Our target is a lipoprotein from Haloarchaeobius: MERRQVLSAACGTLPLAGCLLGSDFAVEGAETTVTEHRCIDGAETEGSVRFDGRDAVVVTGDLLLHTRCDAVNVNVFTSNAERERGKAVVEVMPVRPRGTTTSCEHCDDQPVCTYETRVTFSDRVTGVDLLHGLPDGESTDVAVEHRE

Our starting binder is an antibody Fv: VH: DVQLQESGPSLVKPSQTLSLTCSVTGDSITSDYWSWIRKFPGNRLEYMGYVSDEGSTYYNPSLKSRISITRDTSKNQYYLDLNSVTTEDTATYYCANGDYDYWGQGTLVTVSA VL: DIVLTQSPATLSVTPGNSVSLSCRASQSVDKFLHWYQQKSHESPRLLIKFASTRLSGIPSRFSGSGSGTDFTLSINSVETEDFGMYFCQQDNDSPTTFGGGTKLEIK

Predicted structure:
Amino acid sequence: MERRQVLSAACGTLPLAGCLLGSDFAVEGAETTVTEHRCIDGAETEGSVRFDGRDAVVVTGDLLLHTRCDAVNVNVFTSNAERERGKAVVEVMPVRPRGTTTSCEHCDDQPVCTYETRVTFSDRVTGVDLLHGLPDGESTDVAVEHRE
Amino acid sequence: DVQLQESGPSLVKPSQTLSLTCSVTGDSITSDYWSWIRKFPGNRLEYMGYVSDEGSTYYNPSLKSRISITRDTSKNQYYLDLNSVTTEDTATYYCANGDYDYWGQGTLVTVSA
Amino acid sequence: DIVLTQSPATLSVTPGNSVSLSCRASQSVDKFLHWYQQKSHESPRLLIKFASTRLSGIPSRFSGSGSGTDFTLSINSVETEDFGMYFCQQDNDSPTTFGGGTKLEIK
């Protein structure tokens, strides 16, 4: 019967821009599939973003690896300001495996994988920056997309 | 290619309203956030505010009582109105997109009696 | 508002030498720190976003590092076209804010 906190009433008396309840926009999940490994001379990192309904994106790309045995790590982050706008950054990077593997095929050229990641959000996503980590430790912006 | 161009008066008298237009070509203004930024003499940059892809606005609290940003989607333009200007509002005014990778060339507005 | 303090205010360098420009935030901005170049009579040009991500078309002699409150823009082997103003910008919290700039000039 008694409401624990009249938070809605207190928030209702504050300007919307100053409401400390903040944005409801949050990452709810990310699922990554690596679909192909290749060894390519002169490979370049590439990526694209597709909006999938109101609250999801699908990012795909070719990621340069240190070795054929690298895993793919995906970080999704947003700032306080970007959460208010429904914008996120998706960073995809190669991660060296934790152990020794005897099944890692040798690559004389540039090892590359093709990946697909579906990211879901708690609210409408309006824009995504897609970044790729590089084997040398730097990163590059491979796509910037905004919803139409 | 996205291009932005500012237009409006170069001289405004104190207490009047400064009104500028940003014309956007190469993209629809409903597909991004669109900002106003100004650069004072002495190279200080100040973010002024934006109009969103859905038409909502954000204003820097330092300007909140004086600033209005609006848009006309049929003309693919967005606008800055800054009320009650003083000589301290003399600056070069820029329009830019939400990711700041496209900027107009800037327009100098002098506030002088 | 988050204050960004850039140092030094002016940096004189002979072409071919390397430099580092500092930007310090009054509170954490995580990785949401961006670097711009502005040459005389030109609009700002975005060089680096998210502290260390170089935009396409920006020469590899430019690099950024840092997170939180302490950030650096490095220019290895400065070229004559690099002279001008450099600004940092945080976009972690609204309003977005800019540093006061570092002027890079020929020695």

Numbering is sequential along each chain. Binder residues are marked heavy or light, and all others belong to the target. The site includes strands that present hydrophobic Phe77, Val89 and Leu131, acidic Asp129, Glu138 and Asp141, and His146. Beside them runs a polar loop, from Thr78 through Glu82, Arg83 and Glu84. Every structure and outcome here is a computed prediction, not a laboratory measurement. Each trial modifies the best design so far, which we call the baseline.

We begin with light Thr53Ala, in CDR-L2, where the threonine rests against Thr140 and Asp141. The variant's predicted affinity increases, and it becomes the baseline. Alanine sits against Leu131 and Thr140, and neighboring light Arg54 gains a backbone-to-backbone hydrogen bond with Ser139. The smaller side chain probably lets the loop settle closer to the target strand.

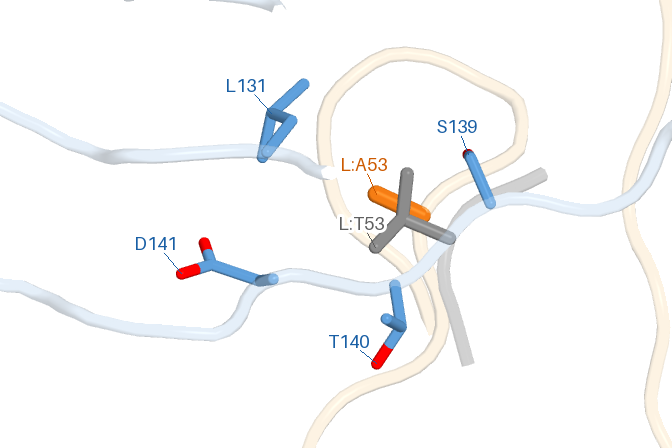
Light Thr53Ala, with the old side chain in gray, the new one in orange, and target Leu131, Ser139, Thr140 and Asp141 in blue. Each close-up shows one of several predicted models, with close polar atoms joined by dashes; the text goes by what most predictions agree on, which may be fewer bonds.

Next is light Lys49Arg, at a framework lysine that forms salt bridges with Asp129 and Asp141. The change is predicted to be unfavorable for binding, so lysine stays. Arginine makes the same bridges, but the binder shifts, perhaps to accommodate the broader guanidinium group.

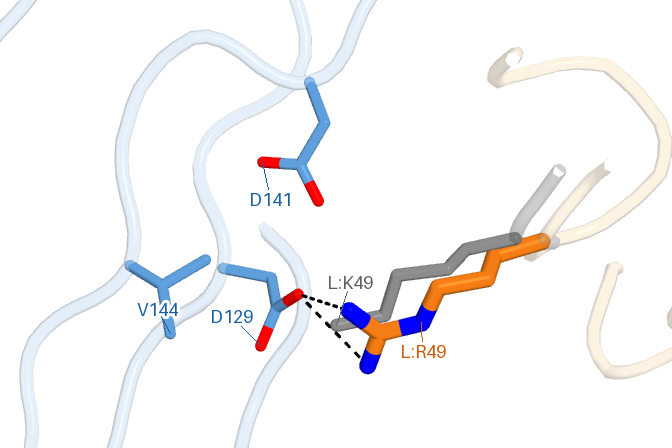
Light Lys49Arg with target Asp129, Asp141 and Val144.

Heavy Gly98Trp replaces a CDR-H3 glycine that only grazes Arg85 and Lys87. This binder underperforms the baseline in the prediction and is set aside. Tryptophan lies against Arg83, Glu84, Lys87 and His146, with a backbone hydrogen bond to Arg83. The pose moves, however, suggesting that making room for the ring costs more than those contacts return.

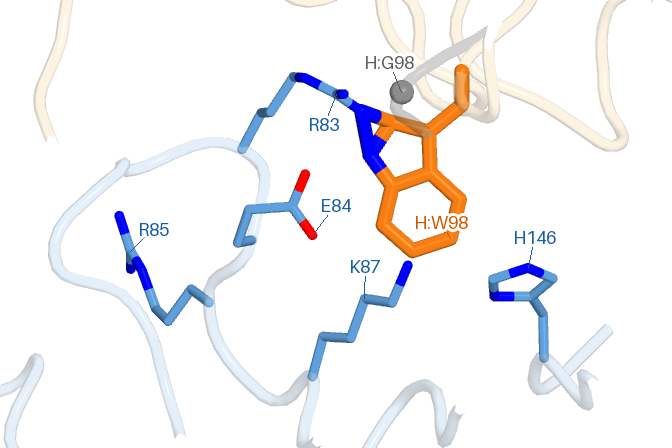
Heavy Gly98Trp with target Arg83, Glu84, Arg85, Lys87 and His146.

Now take light Lys31Asn/Asn92His. The lysine brushes Glu91, while the asparagine's backbone hydrogen-bonds to those of Asn80 and Ala81. Predicted binding worsens sharply, and neither change is kept. Light Asn31 meets Phe77, and light His92 retains the backbone bonds and adds one to Ser79. But the binder repositions, and light Arg54 loses its bond to Ser139. That may contribute, though we cannot tell which change is responsible.

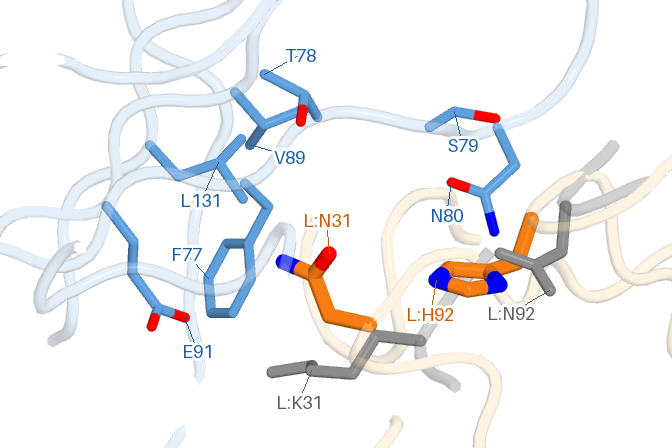
Light Lys31Asn/Asn92His with target Phe77, Ser79, Asn80 and Glu91.

Heavy Tyr58Leu/Tyr59Phe alters two CDR-H2 tyrosines with no persistent target contact. Computed affinity decreases, so both tyrosines remain. The pose shifts, heavy Leu58 just reaches Glu82, and heavy Phe59 finds no steady partner. The contacts do not explain this loss.

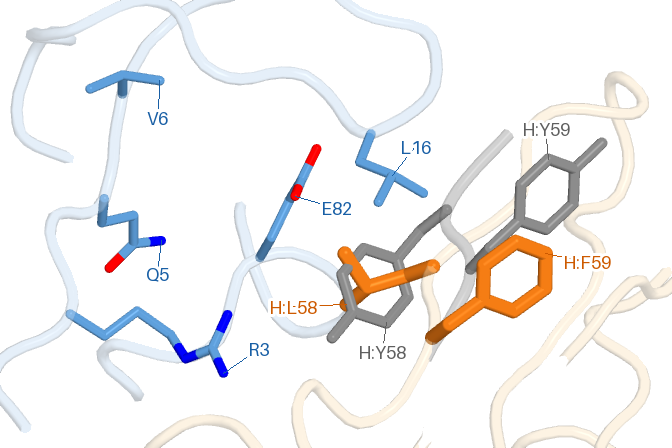
Heavy Tyr58Leu/Tyr59Phe with target Arg3, Gln5, Val6, Leu16 and Glu82.

In the same loop, heavy Tyr50Phe removes the hydroxyl from a ring that skims Arg85. The change is modelled as unfavorable and is dropped. Phenylalanine leans on Glu82 and Arg83, and light Ser94 bonds to the Glu82 backbone, while light Arg54 loses its Ser139 bond. A wholly nonpolar ring may be a poor partner for this charged stretch.

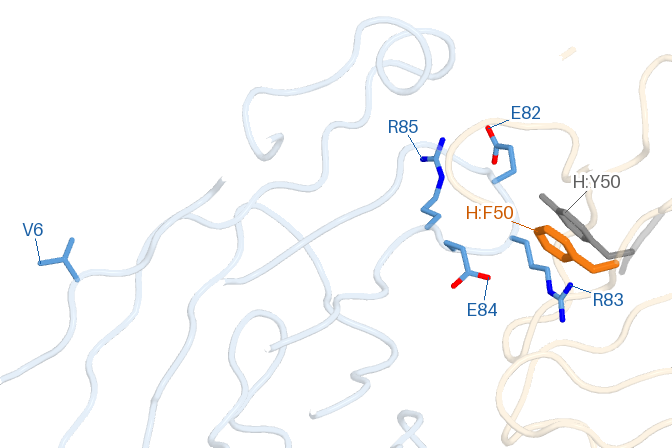
Heavy Tyr50Phe with target Glu82, Arg83, Glu84 and Arg85.

Light Phe32Leu takes us to CDR-L1, where the ring lies across Phe77, Thr78 and Ser79. The leucine binder is predicted to fall far below the baseline, so phenylalanine stays. The variant cannot be placed reliably on the target, leaving no new contacts to read. A branched side chain probably cannot replace the ring's broad, flat surface.

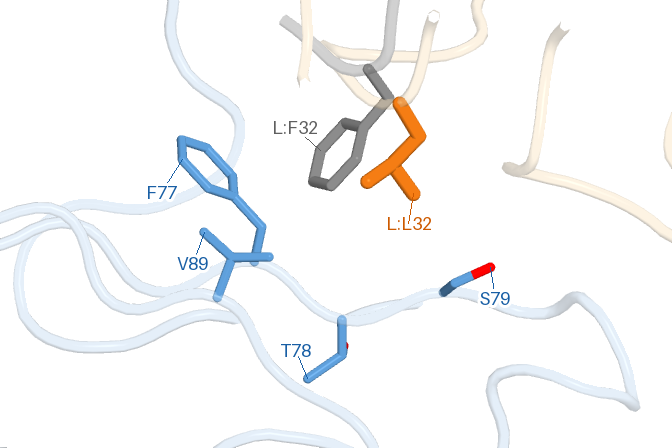
Light Phe32Leu with target Phe77, Thr78, Ser79 and Val89.

In CDR-L3 we have light Asp91His/Asp93Tyr. Light Asp91 makes a backbone hydrogen bond to Ser79 and sits near the similarly charged Glu82; light Asp93 hydrogen-bonds to Asn80. Predicted binding holds, and the baseline is unchanged. Both bonds survive, and the tyrosine also presses against Asn80. Added packing and reduced repulsion may be offset by a shifted pose that loses the bond between light Arg54 and Ser139.

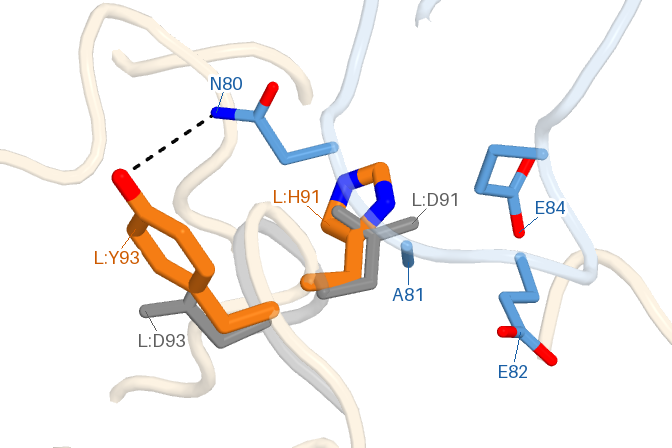
Light Asp91His/Asp93Tyr with target Asn80, Ala81, Glu82 and Glu84.

Heavy Asp99Thr changes a CDR-H3 aspartate that forms a salt bridge with Lys87 and a hydrogen bond with His146. Expected affinity decreases greatly, and we keep the aspartate. Threonine makes no lasting contact, and the binder moves. These partners seem to need the carboxylate's charge and reach.

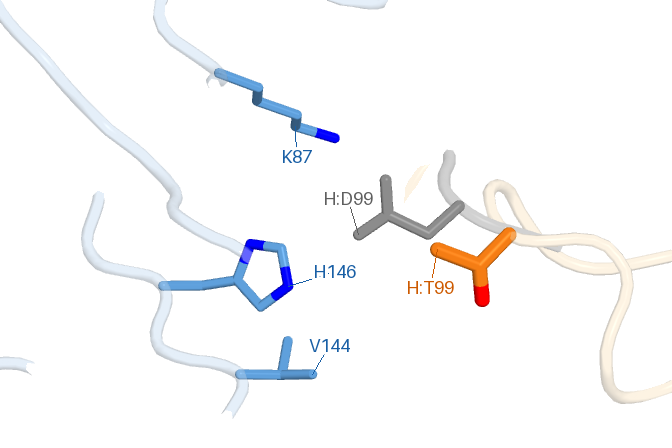
Heavy Asp99Thr with target Lys87, Val144 and His146.

Light Asp91Leu returns us to the aspartate bonded to Ser79 and close to Glu82. The change is computed to be neutral for binding and is not adopted. In a shifted pose, leucine only brushes Ser79 and Ala81. Removing the repulsion may roughly pay for losing the hydrogen bond.

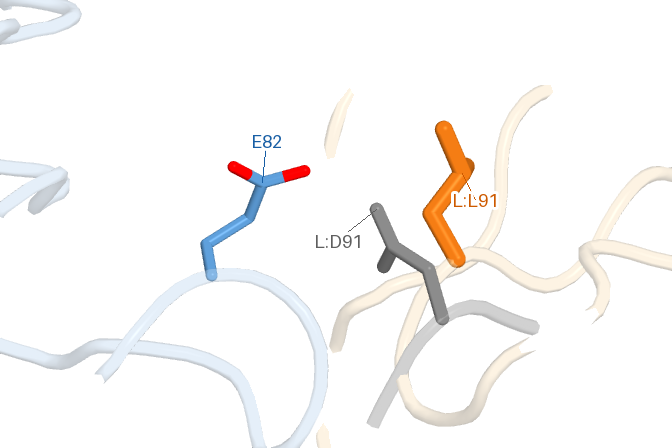
Light Asp91Leu with target Glu82.

Light Phe50Pro replaces the CDR-L2 ring that covers Val89, Asp129 and Leu131. This binder is predicted to underperform the baseline by a wide margin and is discarded. No dependable binding arrangement emerges. Proline probably leaves the hydrophobic patch uncovered, and may also distort the loop.

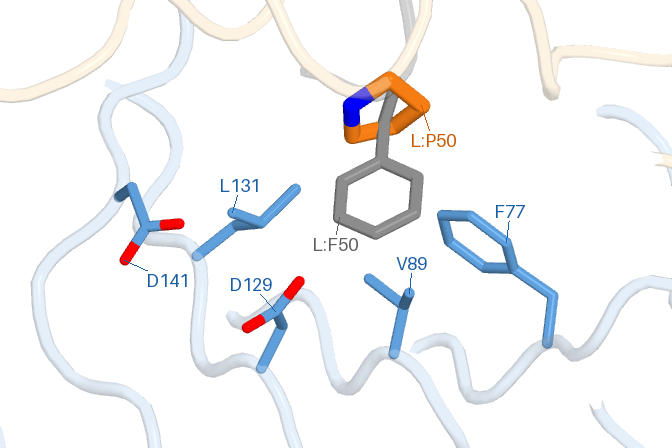
Light Phe50Pro with target Phe77, Val89, Asp129, Leu131 and Asp141.

Consider heavy Tyr33Val/Tyr58Asp. Heavy Tyr33, in CDR-H1, rests on Arg85, while heavy Tyr58 has no regular partner. Modelled binding worsens, so the baseline stands. The pose changes, and neither new residue holds a contact. Lost packing on Arg85 is a plausible cause, but the trial does not separate the changes.

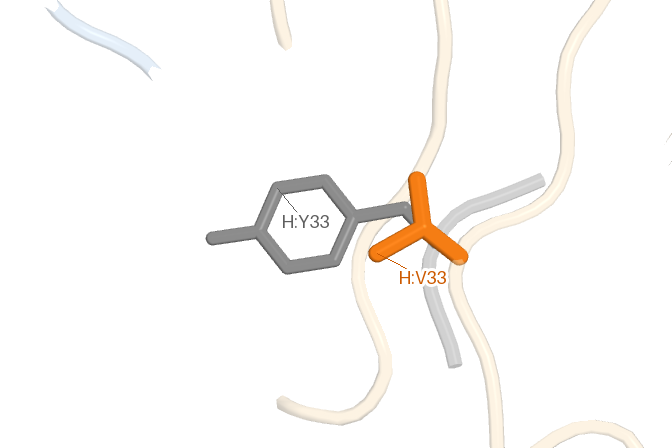
Heavy Tyr33Val, with the old binder overlaid on the new pose and no target residue near enough to draw.

Then comes light Arg54Leu/Ser94Pro. The arginine forms a salt bridge with Glu138 and backbone hydrogen bonds with Ser139, Thr140 and Asp141; the serine grazes Ala81. Predicted affinity decreases, and we take neither change. Light Pro94 sits against Ala81, but light Leu54 retains only the Thr140 bond. A looser hold on that strand is the likely cost, although proline could contribute.

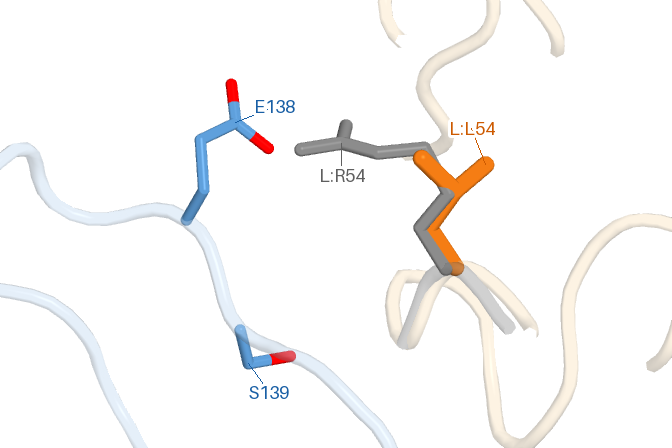
Light Arg54Leu with target Glu138 and Ser139.

Heavy Tyr50Asp/light Ser94Asp changes residues in marginal contact with Arg85 and Ala81, respectively. The pair is predicted to be favorable for binding, and both enter the baseline. Light Asp94 forms a salt bridge with Arg85, which heavy Asp50 only skims. Negative charge probably suits this arginine-bearing loop, though neither change can take the credit alone.

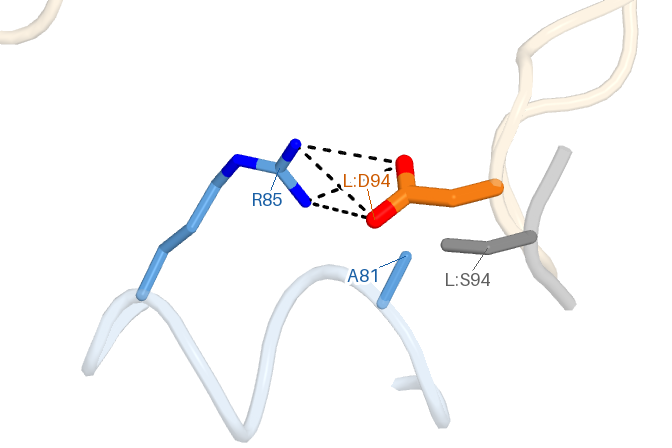
Light Ser94Asp with target Ala81 and Arg85.

Light Asp93Tyr now comes by itself, replacing the aspartate that hydrogen-bonds to Asn80. This binder is predicted to outbind the baseline and takes its place. Tyrosine keeps the hydrogen bond and adds packing against Asn80. Meanwhile heavy Tyr33 moves from Arg85 to Arg83, which also gains a salt bridge with heavy Asp50 and a backbone hydrogen bond with heavy Ser56. Heavy Asp99 and light Asp91 no longer crowd the like charges of Asp129 and Glu82. The gain probably reflects both the ring and this rearrangement. Its earlier, neutral appearance included light Asp91His and lacked the two new aspartates, so context seems to matter.

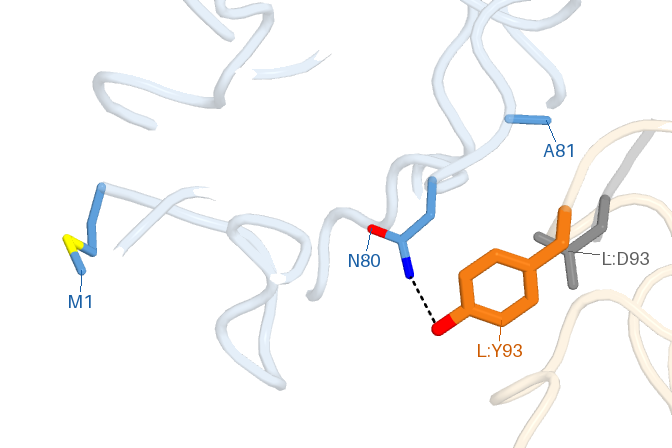
Light Asp93Tyr with target Met1, Asn80 and Ala81.

Light Asp30Glu lengthens a CDR-L1 side chain that forms a salt bridge with Arg4. Predicted binding holds, and the aspartate stays. Glutamate hydrogen-bonds to Asn80 instead, while light Tyr93 loses its own bond there, which looks like an even exchange.

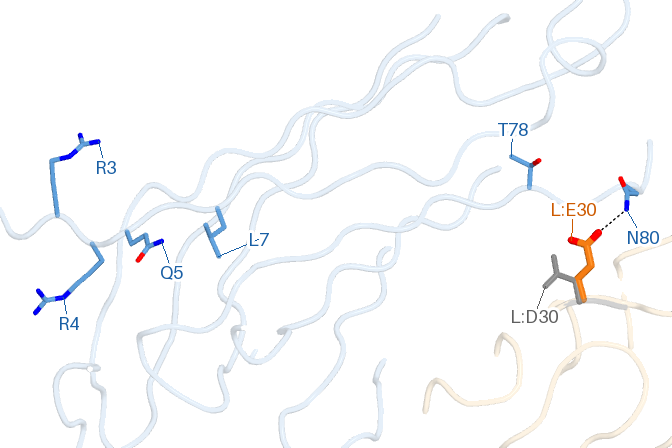
Light Asp30Glu with target Arg3, Arg4, Thr78 and Asn80.

The best design overall carries heavy Tyr50Asp and light Thr53Ala/Asp93Tyr/Ser94Asp. Its interface is confidently modelled, and it is predicted to bind far better than the start: VH: DVQLQESGPSLVKPSQTLSLTCSVTGDSITSDYWSWIRKFPGNRLEYMGDVSDEGSTYYNPSLKSRISITRDTSKNQYYLDLNSVTTEDTATYYCANGDYDYWGQGTLVTVSA VL: DIVLTQSPATLSVTPGNSVSLSCRASQSVDKFLHWYQQKSHESPRLLIKFASARLSGIPSRFSGSGSGTDFTLSINSVETEDFGMYFCQQDNYDPTTFGGGTKLEIK

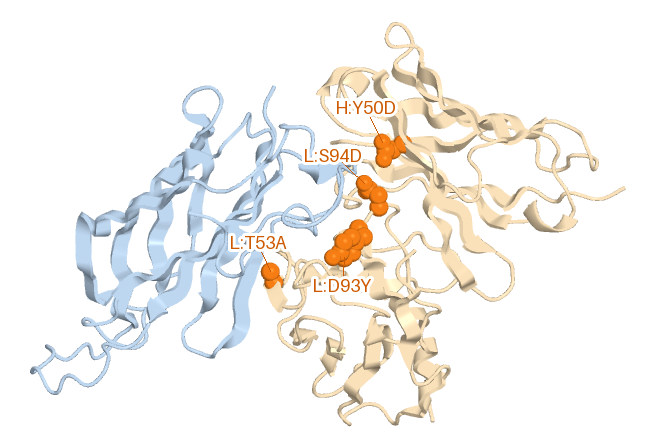
The whole final complex, with the target in pale blue, the binder in pale orange, and side chains that differ from the start as orange spheres.

So what does this target want? The predictions favor aromatic rings at light 32 and light 50, over Phe77, Val89 and Leu131. Along the acidic strands they favor lysine at light 49, a small residue at light 53, and probably arginine at light 54. Heavy 99 does better as aspartate, facing His146. At the polar loop they favor light Tyr93 on Asn80, with the aspartate pair at heavy 50 and light 94 around Arg83. Light 30 and light 91 allow some variation. The predictions argue against giving up either key ring, neutralizing heavy 99, or adding bulk at heavy 98, even when that bulk brings new contacts.